The target is maltodextrin glucosidase from Escherichia coli, possibly a single domain of it.

Target sequence: MLYAEDNVVVFVRVLNQQRVLVAINRGEACEVVLPASPFLNVAQWQRKEGHGQLTNGILALPAISATVWMN

Starting nanobody, numbered sequentially along the chain: QVQLQESGGGLVQAGGSLRLSCAASGSTDSIIVTGWYRQAPGKEREFVAAITSDGRTNYADSVKGRFTISRDNAKNTVYLQMNSLKPEDTAVYYCAVRLHEKRLSQYWGQGTQVTVSS

The two are predicted to dock like this:
Amino acid sequence: MLYAEDNVVVFVRVLNQQRVLVAINRGEACEVVLPASPFLNVAQWQRKEGHGQLTNGILALPAISATVWMN
Amino acid sequence: QVQLQESGGGLVQAGGSLRLSCAASGSTDSIIVTGWYRQAPGKEREFVAAITSDGRTNYADSVKGRFTISRDNAKNTVYLQMNSLKPEDTAVYYCAVRLHEKRLSQYWGQGTQVTVSS
């Protein structure tokens, strides 16, 4: 669990050699600064679902959204 | 508590430039990230750009290469330099900050209108 509050949840799952980052925002549009983590030092997260944007540890999440990245 | 004041909006021709300012007052030492959002009539509010207190930046794909976010720490002000403006950039632009507190909080400005004519 990388981030959690009433409306926003961000977490990573690892399956074999693949990492999946999920961000769910059930509230208004917002940004979240992710904590330093070995899982987040990888520069090449690819967005597979949704419209959230992740650069330099800054997650920008649309209102009422879910976004999935894989590495 | 943080109060935000946007300024610098206006009417500009396509291809032109504007610089928006977001001046923060109050408990500004607690700000961890400042962002710009925009909302056009009939559309959802969308992310434009953000800058962290330590200087990292993130830009929406639609504005990369045209917009630049920056900070002036002495003035507690974040700027959005908007170049090569297009009619689709027309919107009310809002700044928002997220604070580092026990309960995470986000504060919004009142917005400034940007209108780009062709």
């Amino acid at each position: 669990m990388l981030y959690a509050e009433d409306n926003v949840v961000v977490f990573v799952r690892v399956l074999n050699q693949q990492r999946v980052l999920v961000a769910i925002n059930r509230g208004e549009a917002c940004e979240v600064v992710l904590p330093a983590s070995p899982f987040l030092n990888v520069a090449q997260w690819q967005r597979k679902e949704g419209h959230g944007q992740l650069t330099n540890g800054i997650l920008a999440l649309p209102a009422i959204s879910a976004t999935v990245w894989m590495n | 508590q943080v109060q935000l004041q946007e300024s610098g909006g206006g009417l500009v021709q396509a291809g032109g430039s504007l610089r928006l300012s977001c001046a923060a007052s109050g408990s500004t030492d607690s700000i961890i990230v400042t962002g710009w959002y925009r909302q056009a009539p009939g559309k959802e509010r969308e992310f434009v750009a953000a800058i962290t207190s330590d200087g990292r930046t993130n830009y929406a794909d639609s504005v990369k290469g045209r917009f630049t976010i920056s900070r002036d720490n002495a003035k507690n002000t974040v700027y959005l330099q908007m170049n090569s403006l297009k009619p689709e950039d027309t919107a009310v632009y809002y700044c928002a900050v997220r604070l580092h507190e026990k309960r995470l909080s986000q504060y919004w400005g009142q917005g400034t209108q940007v209108t780009v004519s062709s």

All structures here are computed, and each effect on binding is a judgment drawn from a predicted interface rather than a measurement.

The first mutant carries Arg56Phe in the binder's CDR2, where the arginine lies against the target's loop residue Asn56 and hydrogen-bonds to its backbone. The predicted verdict is reduced binding, so the starting nanobody remains the working design. The mutant cannot be placed reliably on the target. A phenyl ring has no hydrogen-bond donor, which may be part of the reason.

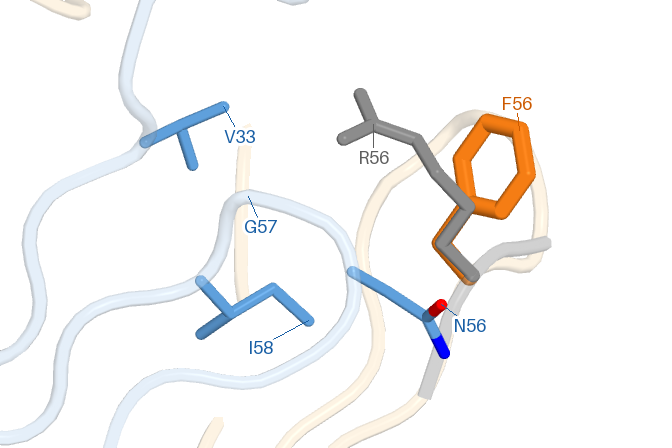
Arg56Phe near target Val33, Asn56, Gly57 and Ile58, with the old side chain in gray, the new one in orange and the target's residues in blue. Throughout, dashed lines are the polar contacts of just the one model drawn; only those that persist from model to model count as bonds in the text.

Gln106Thr shortens a CDR3 side chain that rests on the target's Cys30. The binder bearing it is predicted to engage the target about as tightly as the working design does, and the mutation is not kept. Threonine makes no consistent contact. Elsewhere, binder His100 gains a hydrogen bond to target Glu5, while binder Arg98 loses its bond to target Tyr3. The glutamine's contact appears dispensable, or at least easily offset.

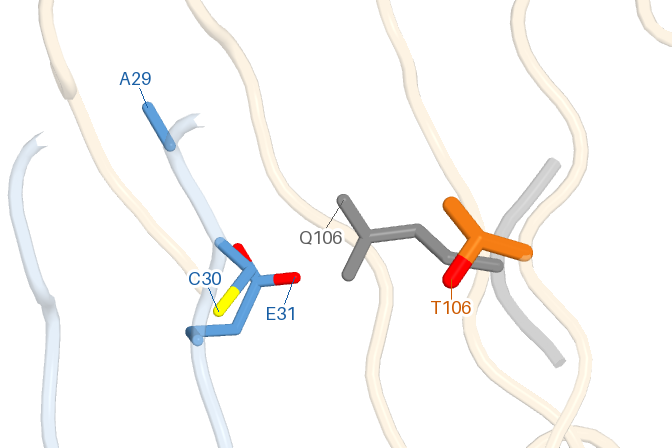
Gln106Thr beside target Ala29, Cys30 and Glu31.

Gly35Tyr and Arg56His come together. Gly35, in CDR1, hydrogen-bonds through its backbone to the target's Glu31, and Arg56 holds the target's Asn56. Next to the working design, this mutant is expected to bind worse, and it is dropped. Its position on the target is uncertain. Tyrosine could crowd Glu31 and histidine could fall short of the loop, but the two effects cannot be separated.

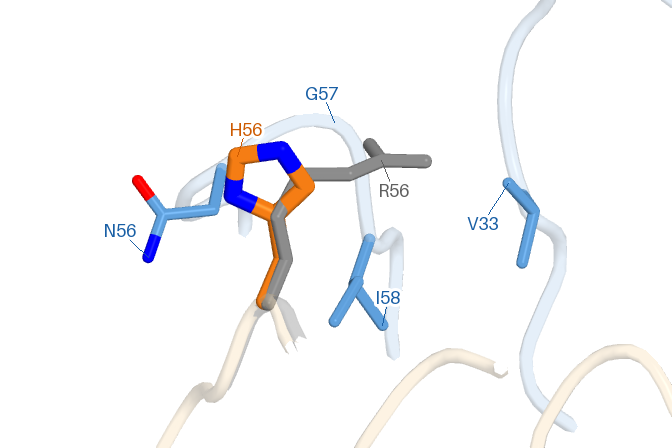
Arg56His laid onto the working design's pose, with target Val33, Asn56, Gly57 and Ile58.

Arg56Asn puts a short amide in place of the arginine that reaches the backbone of target Asn56. Its computed effect is to weaken binding, and the arginine stays. No dependable binding arrangement emerges. Asparagine can donate hydrogen bonds, so polarity alone seems insufficient here; reach or charge may also matter.

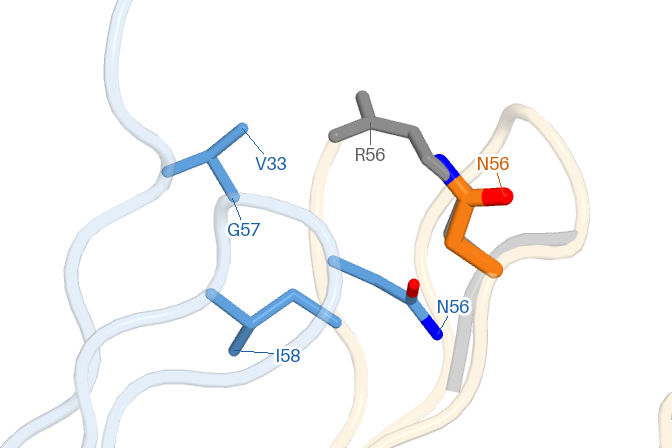
Arg56Asn laid onto the working design's pose, near target Asn56, Gly57 and Ile58.

Gly35Asn adds a side chain where the binder's backbone meets the target's Glu31. The predicted verdict is reduced binding, and the mutation is set aside. The modelled complex is too uncertain to show new contacts. Asparagine could in principle keep the backbone bond, so the likelier difficulty is that its side chain takes up room Glu31 needs.

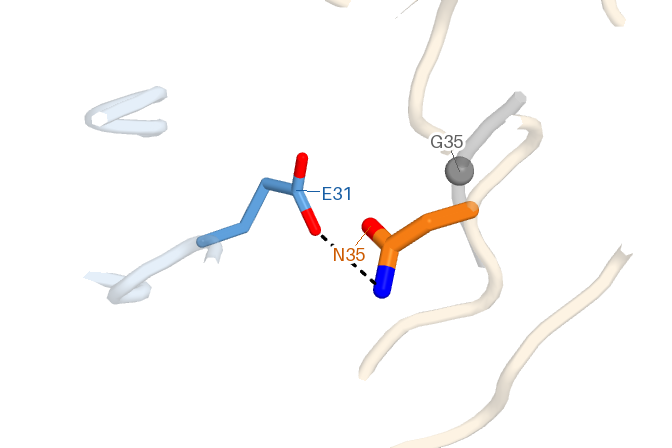
Gly35Asn beside target Glu31.

Thr57Asn changes a CDR2 residue whose backbone hydrogen-bonds to the target's Asn56. The binder bearing it is modelled as engaging the target about as tightly as the working design does, which therefore keeps its threonine. The backbone bond survives, and binder Ala50 comes into contact with target Glu31. A contact made by the main chain plausibly explains why one small polar side chain can stand in for another.

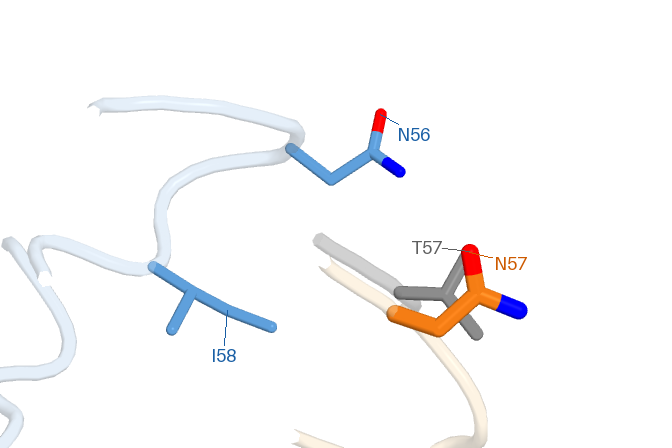
Thr57Asn with target Asn56 and Ile58.

Arg56Gln offers a longer neutral amide in place of the arginine lying along target Asn56. Next to the working design, the mutant is predicted to bind worse, and it is not retained. It has no well-defined place on the target. Glutamine's extra methylene does not make up for the missing arginine, suggesting a need for still more length or for the charged group.

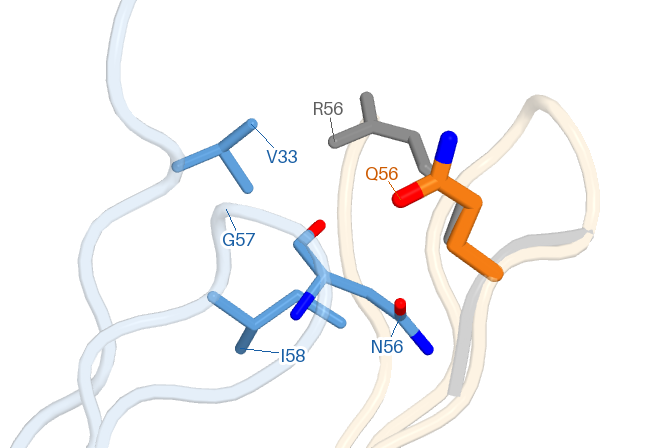
Arg56Gln laid onto the working design's pose, near target Asn56, Gly57 and Ile58.

Gln106Tyr places an aromatic ring at the CDR3 position that touches target Cys30. The expected effect is to weaken binding, so glutamine remains. The prediction gives no trustworthy contacts. Since threonine gives up the Cys30 contact at no clear cost, the trouble probably comes from accommodating a broad, rigid ring.

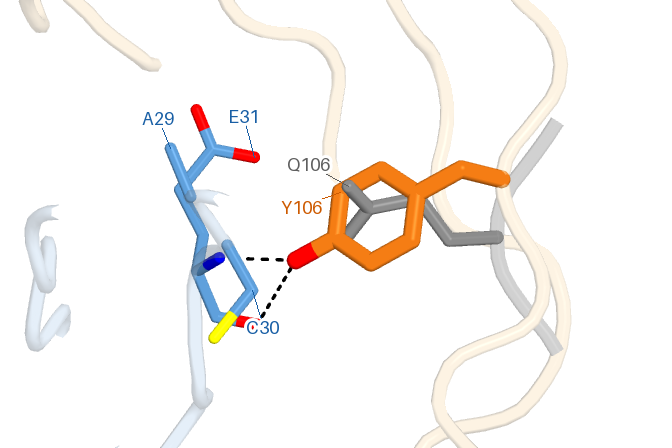
Gln106Tyr beside target Ala29, Cys30 and Glu31.

Arg56Lys keeps a long, positively charged side chain at the position that bonds to the backbone of target Asn56. The computed verdict is reduced binding, and the working design stands. Even this conservative mutation leaves the docking uncertain. Charge is apparently not enough, and the inference is that arginine's flat guanidinium group and full reach suit this loop in a way that lysine, the amides and phenylalanine do not.

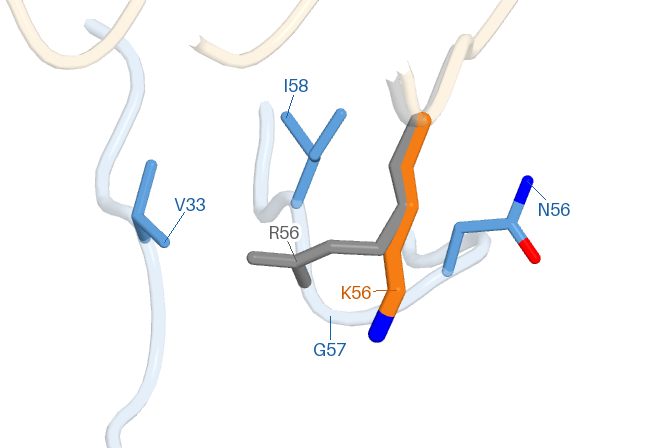
Arg56Lys laid onto the working design's pose, near target Asn56, Gly57 and Ile58.

Gly35Lys introduces a positive charge where the glycine's backbone bonds to target Glu31. The binder bearing it is predicted to engage the target less tightly than the working design does, and it is discarded. No credible complex forms, despite the possibility of a salt bridge. Together with the asparagine and tyrosine mutants, this suggests that space matters more than charge at position 35.

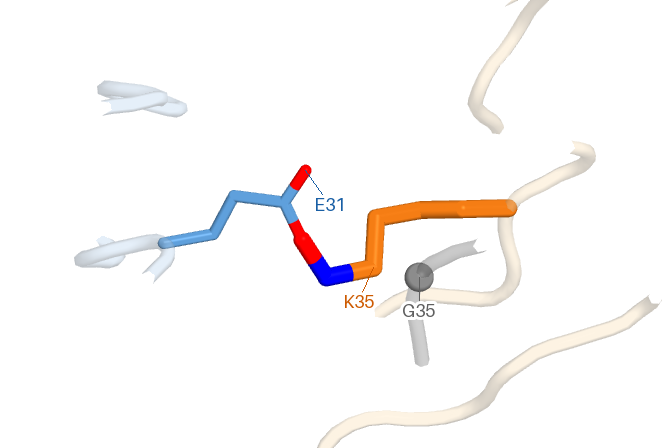
Gly35Lys beside target Glu31.

Ile32Met is paired with Thr57Pro. Ile32, in CDR1, only grazes the target's Val33, while Thr57 makes the backbone bond to target Asn56. Next to the working design, the double mutant is expected to bind worse, and neither mutation is kept. Its orientation on the target is unresolved. Proline lacks a backbone NH and restricts the chain, so it could disturb the bond that asparagine preserves, though methionine may contribute too.

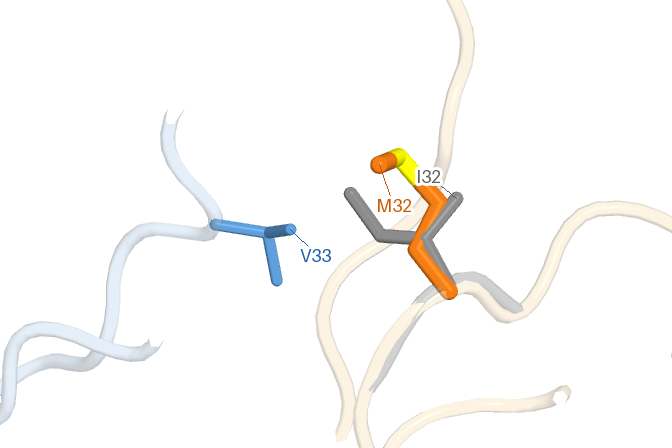
Ile32Met laid onto the working design's pose, beside target Val33.

Thr52Leu and Arg56Glu both alter CDR2, where Thr52 sits against the target's Ile58 and Arg56 against its Asn56. Their combined effect is predicted to weaken binding, and both are dropped. The mutant finds no convincing placement. Glutamate reverses the charge and cannot donate arginine's hydrogen bond. Because other replacements of Arg56 lower predicted binding on their own, little can be concluded about the leucine.

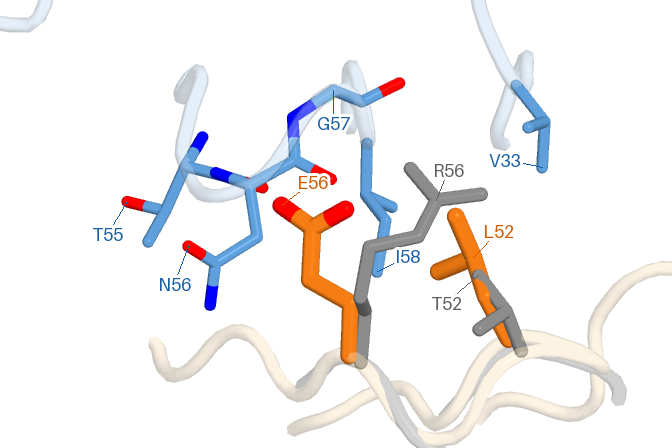
Thr52Leu and Arg56Glu laid onto the working design's pose, with target Thr55, Asn56, Gly57 and Ile58.

Val33Asp comes with Thr52Tyr. The binder's Val33, in CDR1, touches the target's Glu31 and Val33, and Thr52 touches target Ile58. The modelled verdict is reduced binding, leaving the working design unchanged. New contacts cannot be read with confidence. Aspartate might repel Glu31, and tyrosine might be too large for the space next to Ile58; either or both could be responsible.

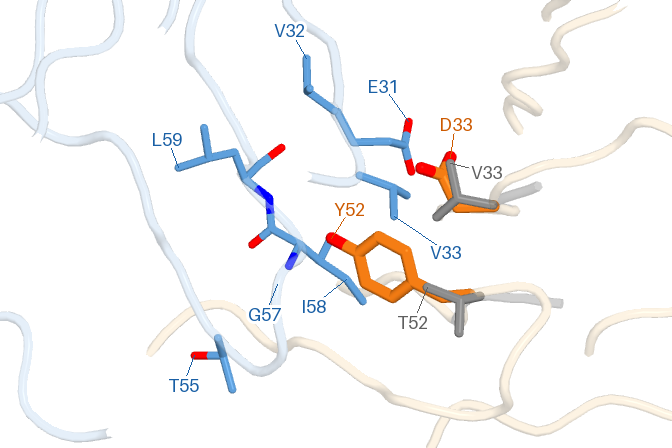
Val33Asp and Thr52Tyr laid onto the working design's pose, with target Glu31, Val33, Thr55 and Ile58.

Ala96Ser and Arg98His change CDR3. Ala96 just brushes target Glu31, whereas Arg98 forms a salt bridge with target Glu5 and hydrogen-bonds to Tyr3 and the backbone of Glu31. The binder bearing both is predicted to engage the target less tightly than the working design does, and the pair is rejected. The complex is poorly defined. Histidine is shorter and mostly neutral, making the loss of arginine's network the likelier cause, although the serine is not tested separately.

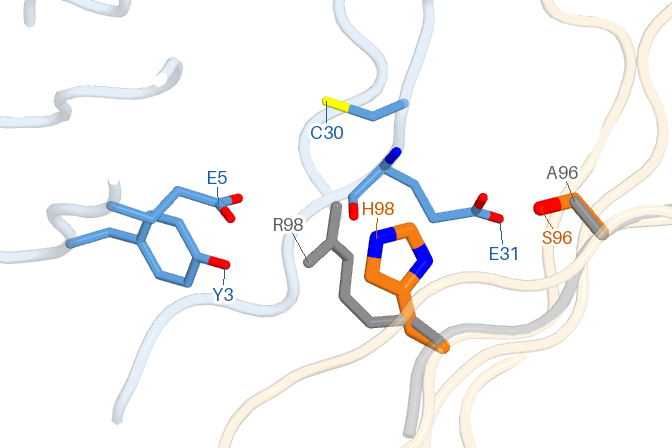
Ala96Ser and Arg98His laid onto the working design's pose, with target Tyr3, Glu5, Cys30 and Glu31.

Val33Thr is combined with Asn58Ile. The binder's Val33 leans on target Glu31 and Val33. Its Asn58, in CDR2, lies against target Thr55 and Ile58, hydrogen-bonding to the former and to the backbone of the latter. Next to the working design, this mutant is predicted to bind far better, and it becomes the new working design.

Thr33 stays against Glu31 and adds a hydrogen bond to it, while losing touch with target Val33. The binder's new Ile58 gives up asparagine's hydrogen bonds and nestles against target Gln53, Thr55 and Ile58. Binder Tyr59 gains a backbone bond to target Gln53, and binder Ala50 meets Glu31. In exchange, binder Tyr37 loses its packing against Glu31 and Arg98 its bond to target Tyr3. A hydroxyl of valine-like shape plausibly suits the glutamate, and a branched hydrocarbon the exposed faces of the target's strands, but neither mutation can take the credit alone.

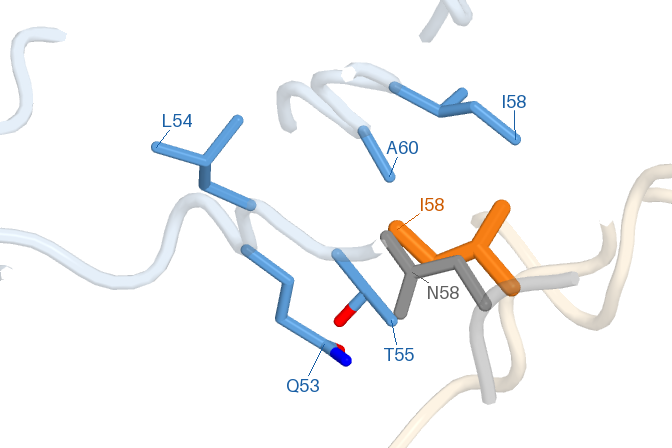
Asn58Ile among target Gln53, Leu54, Thr55, Ile58 and Ala60.

On this background, Gln106Arg replaces the glutamine resting on target Cys30. Its predicted effect is to strengthen binding, and it joins the working design. Arginine keeps the Cys30 contact and adds a hydrogen bond to the backbone of target Ala29. Binder Phe47 now touches target Glu31, and binder Arg98 gains a salt bridge to that same residue. A long, flexible donor can probably reach backbone that threonine cannot, without tyrosine's rigid bulk, and its charge may suit this acidic surface.

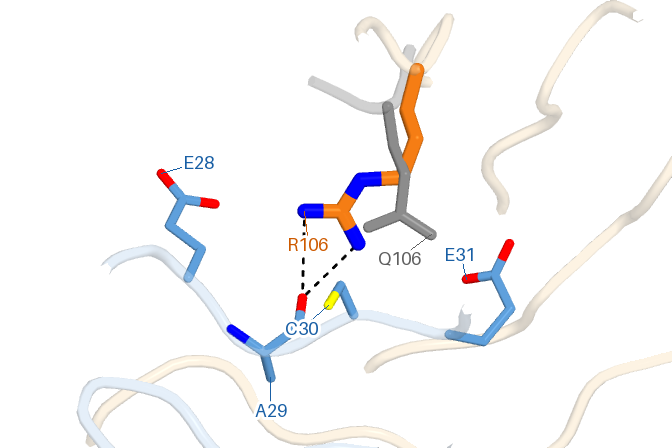
Gln106Arg with target Glu28, Ala29, Cys30 and Glu31.

Leu104Gly removes a CDR3 side chain that lies against the target's Glu5. The computed verdict is improved binding, and the mutation is carried forward. Glycine makes only glancing contact with Glu5, while binder Arg98 now also presses against target Glu31. The contacts do not fully explain the gain. Leucine may be a poor neighbour for a carboxylate, or glycine may give the loop freedom to seat Arg98 more closely.

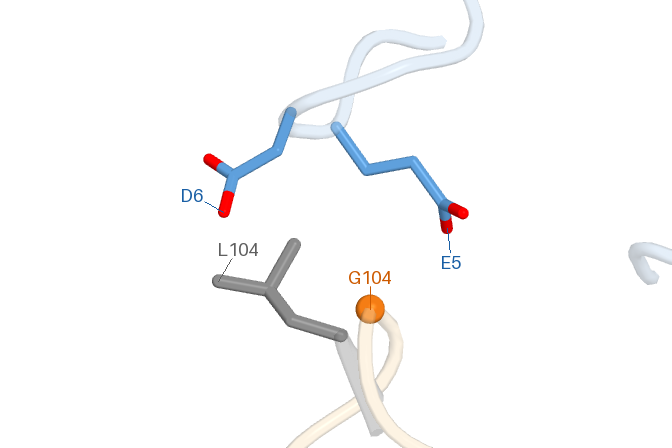
Leu104Gly near target Glu5 and Asp6.

Arg56Tyr and Arg98Gln are made together. Arg56 still holds target Asn56, and Arg98 by now forms salt bridges with target Glu5 and Glu31, lies against Glu31 and bonds to its backbone. The binder bearing both mutations is predicted to engage the target far less tightly than the working design does, and both arginines are retained. No reliable docking remains. Glutamine cannot form salt bridges and tyrosine lacks the guanidinium group that position 56 seems to prefer, but their shares of the loss are unknown.

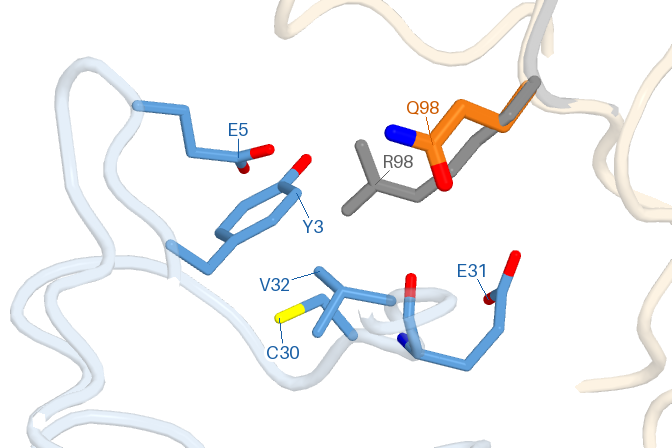
Arg98Gln laid onto the working design's pose, with target Tyr3, Glu5, Cys30, Glu31 and Val32.

The best design overall carries Val33Thr, Asn58Ile, Leu104Gly and Gln106Arg. Its interface is modelled with confidence, and it is predicted to bind far better than the starting nanobody.

Final sequence: QVQLQESGGGLVQAGGSLRLSCAASGSTDSIITTGWYRQAPGKEREFVAAITSDGRTIYADSVKGRFTISRDNAKNTVYLQMNSLKPEDTAVYYCAVRLHEKRGSRYWGQGTQVTVSS

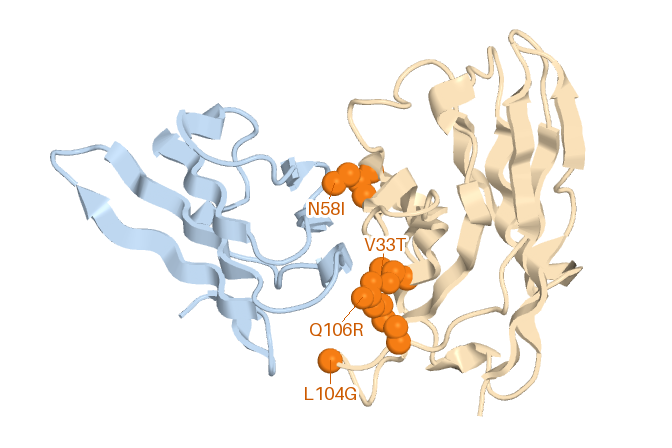
The whole final complex, with the target in pale blue, the binder in pale orange and the side chains that differ from the start as orange spheres.

The predictions favor a binder built around the target's Glu31. Binder Thr33 and framework Tyr37 offer it hydroxyl groups, Ala50 and framework Phe47 enclose it, and Arg98 links it to target Glu5 through salt bridges. Position 35 is best left as glycine, and an acid at 33 or the loss of Arg98 looks risky, although those changes appear only in double mutants. In the rest of CDR3, the predictions prefer glycine to leucine at 104 and arginine at 106, reaching target Ala29 and Cys30, where tyrosine should be avoided. Binder Arg103 adds a contact with target Tyr3, but its importance is untested.

The other side of the interface runs from target Gln53 to Ala60. Here the predictions favor arginine specifically at binder position 56, facing target Asn56, since even lysine does not substitute. They also favor hydrophobic isoleucine at binder position 58, in company with Thr33, to cover target Gln53, Thr55 and Ile58. The backbones of binder residues 57, 59 and 61 should stay available for hydrogen bonds to target Asn56 and Gln53. Position 57 accepts threonine or asparagine, while proline there and larger residues at 52 remain suspect on the evidence of paired mutations.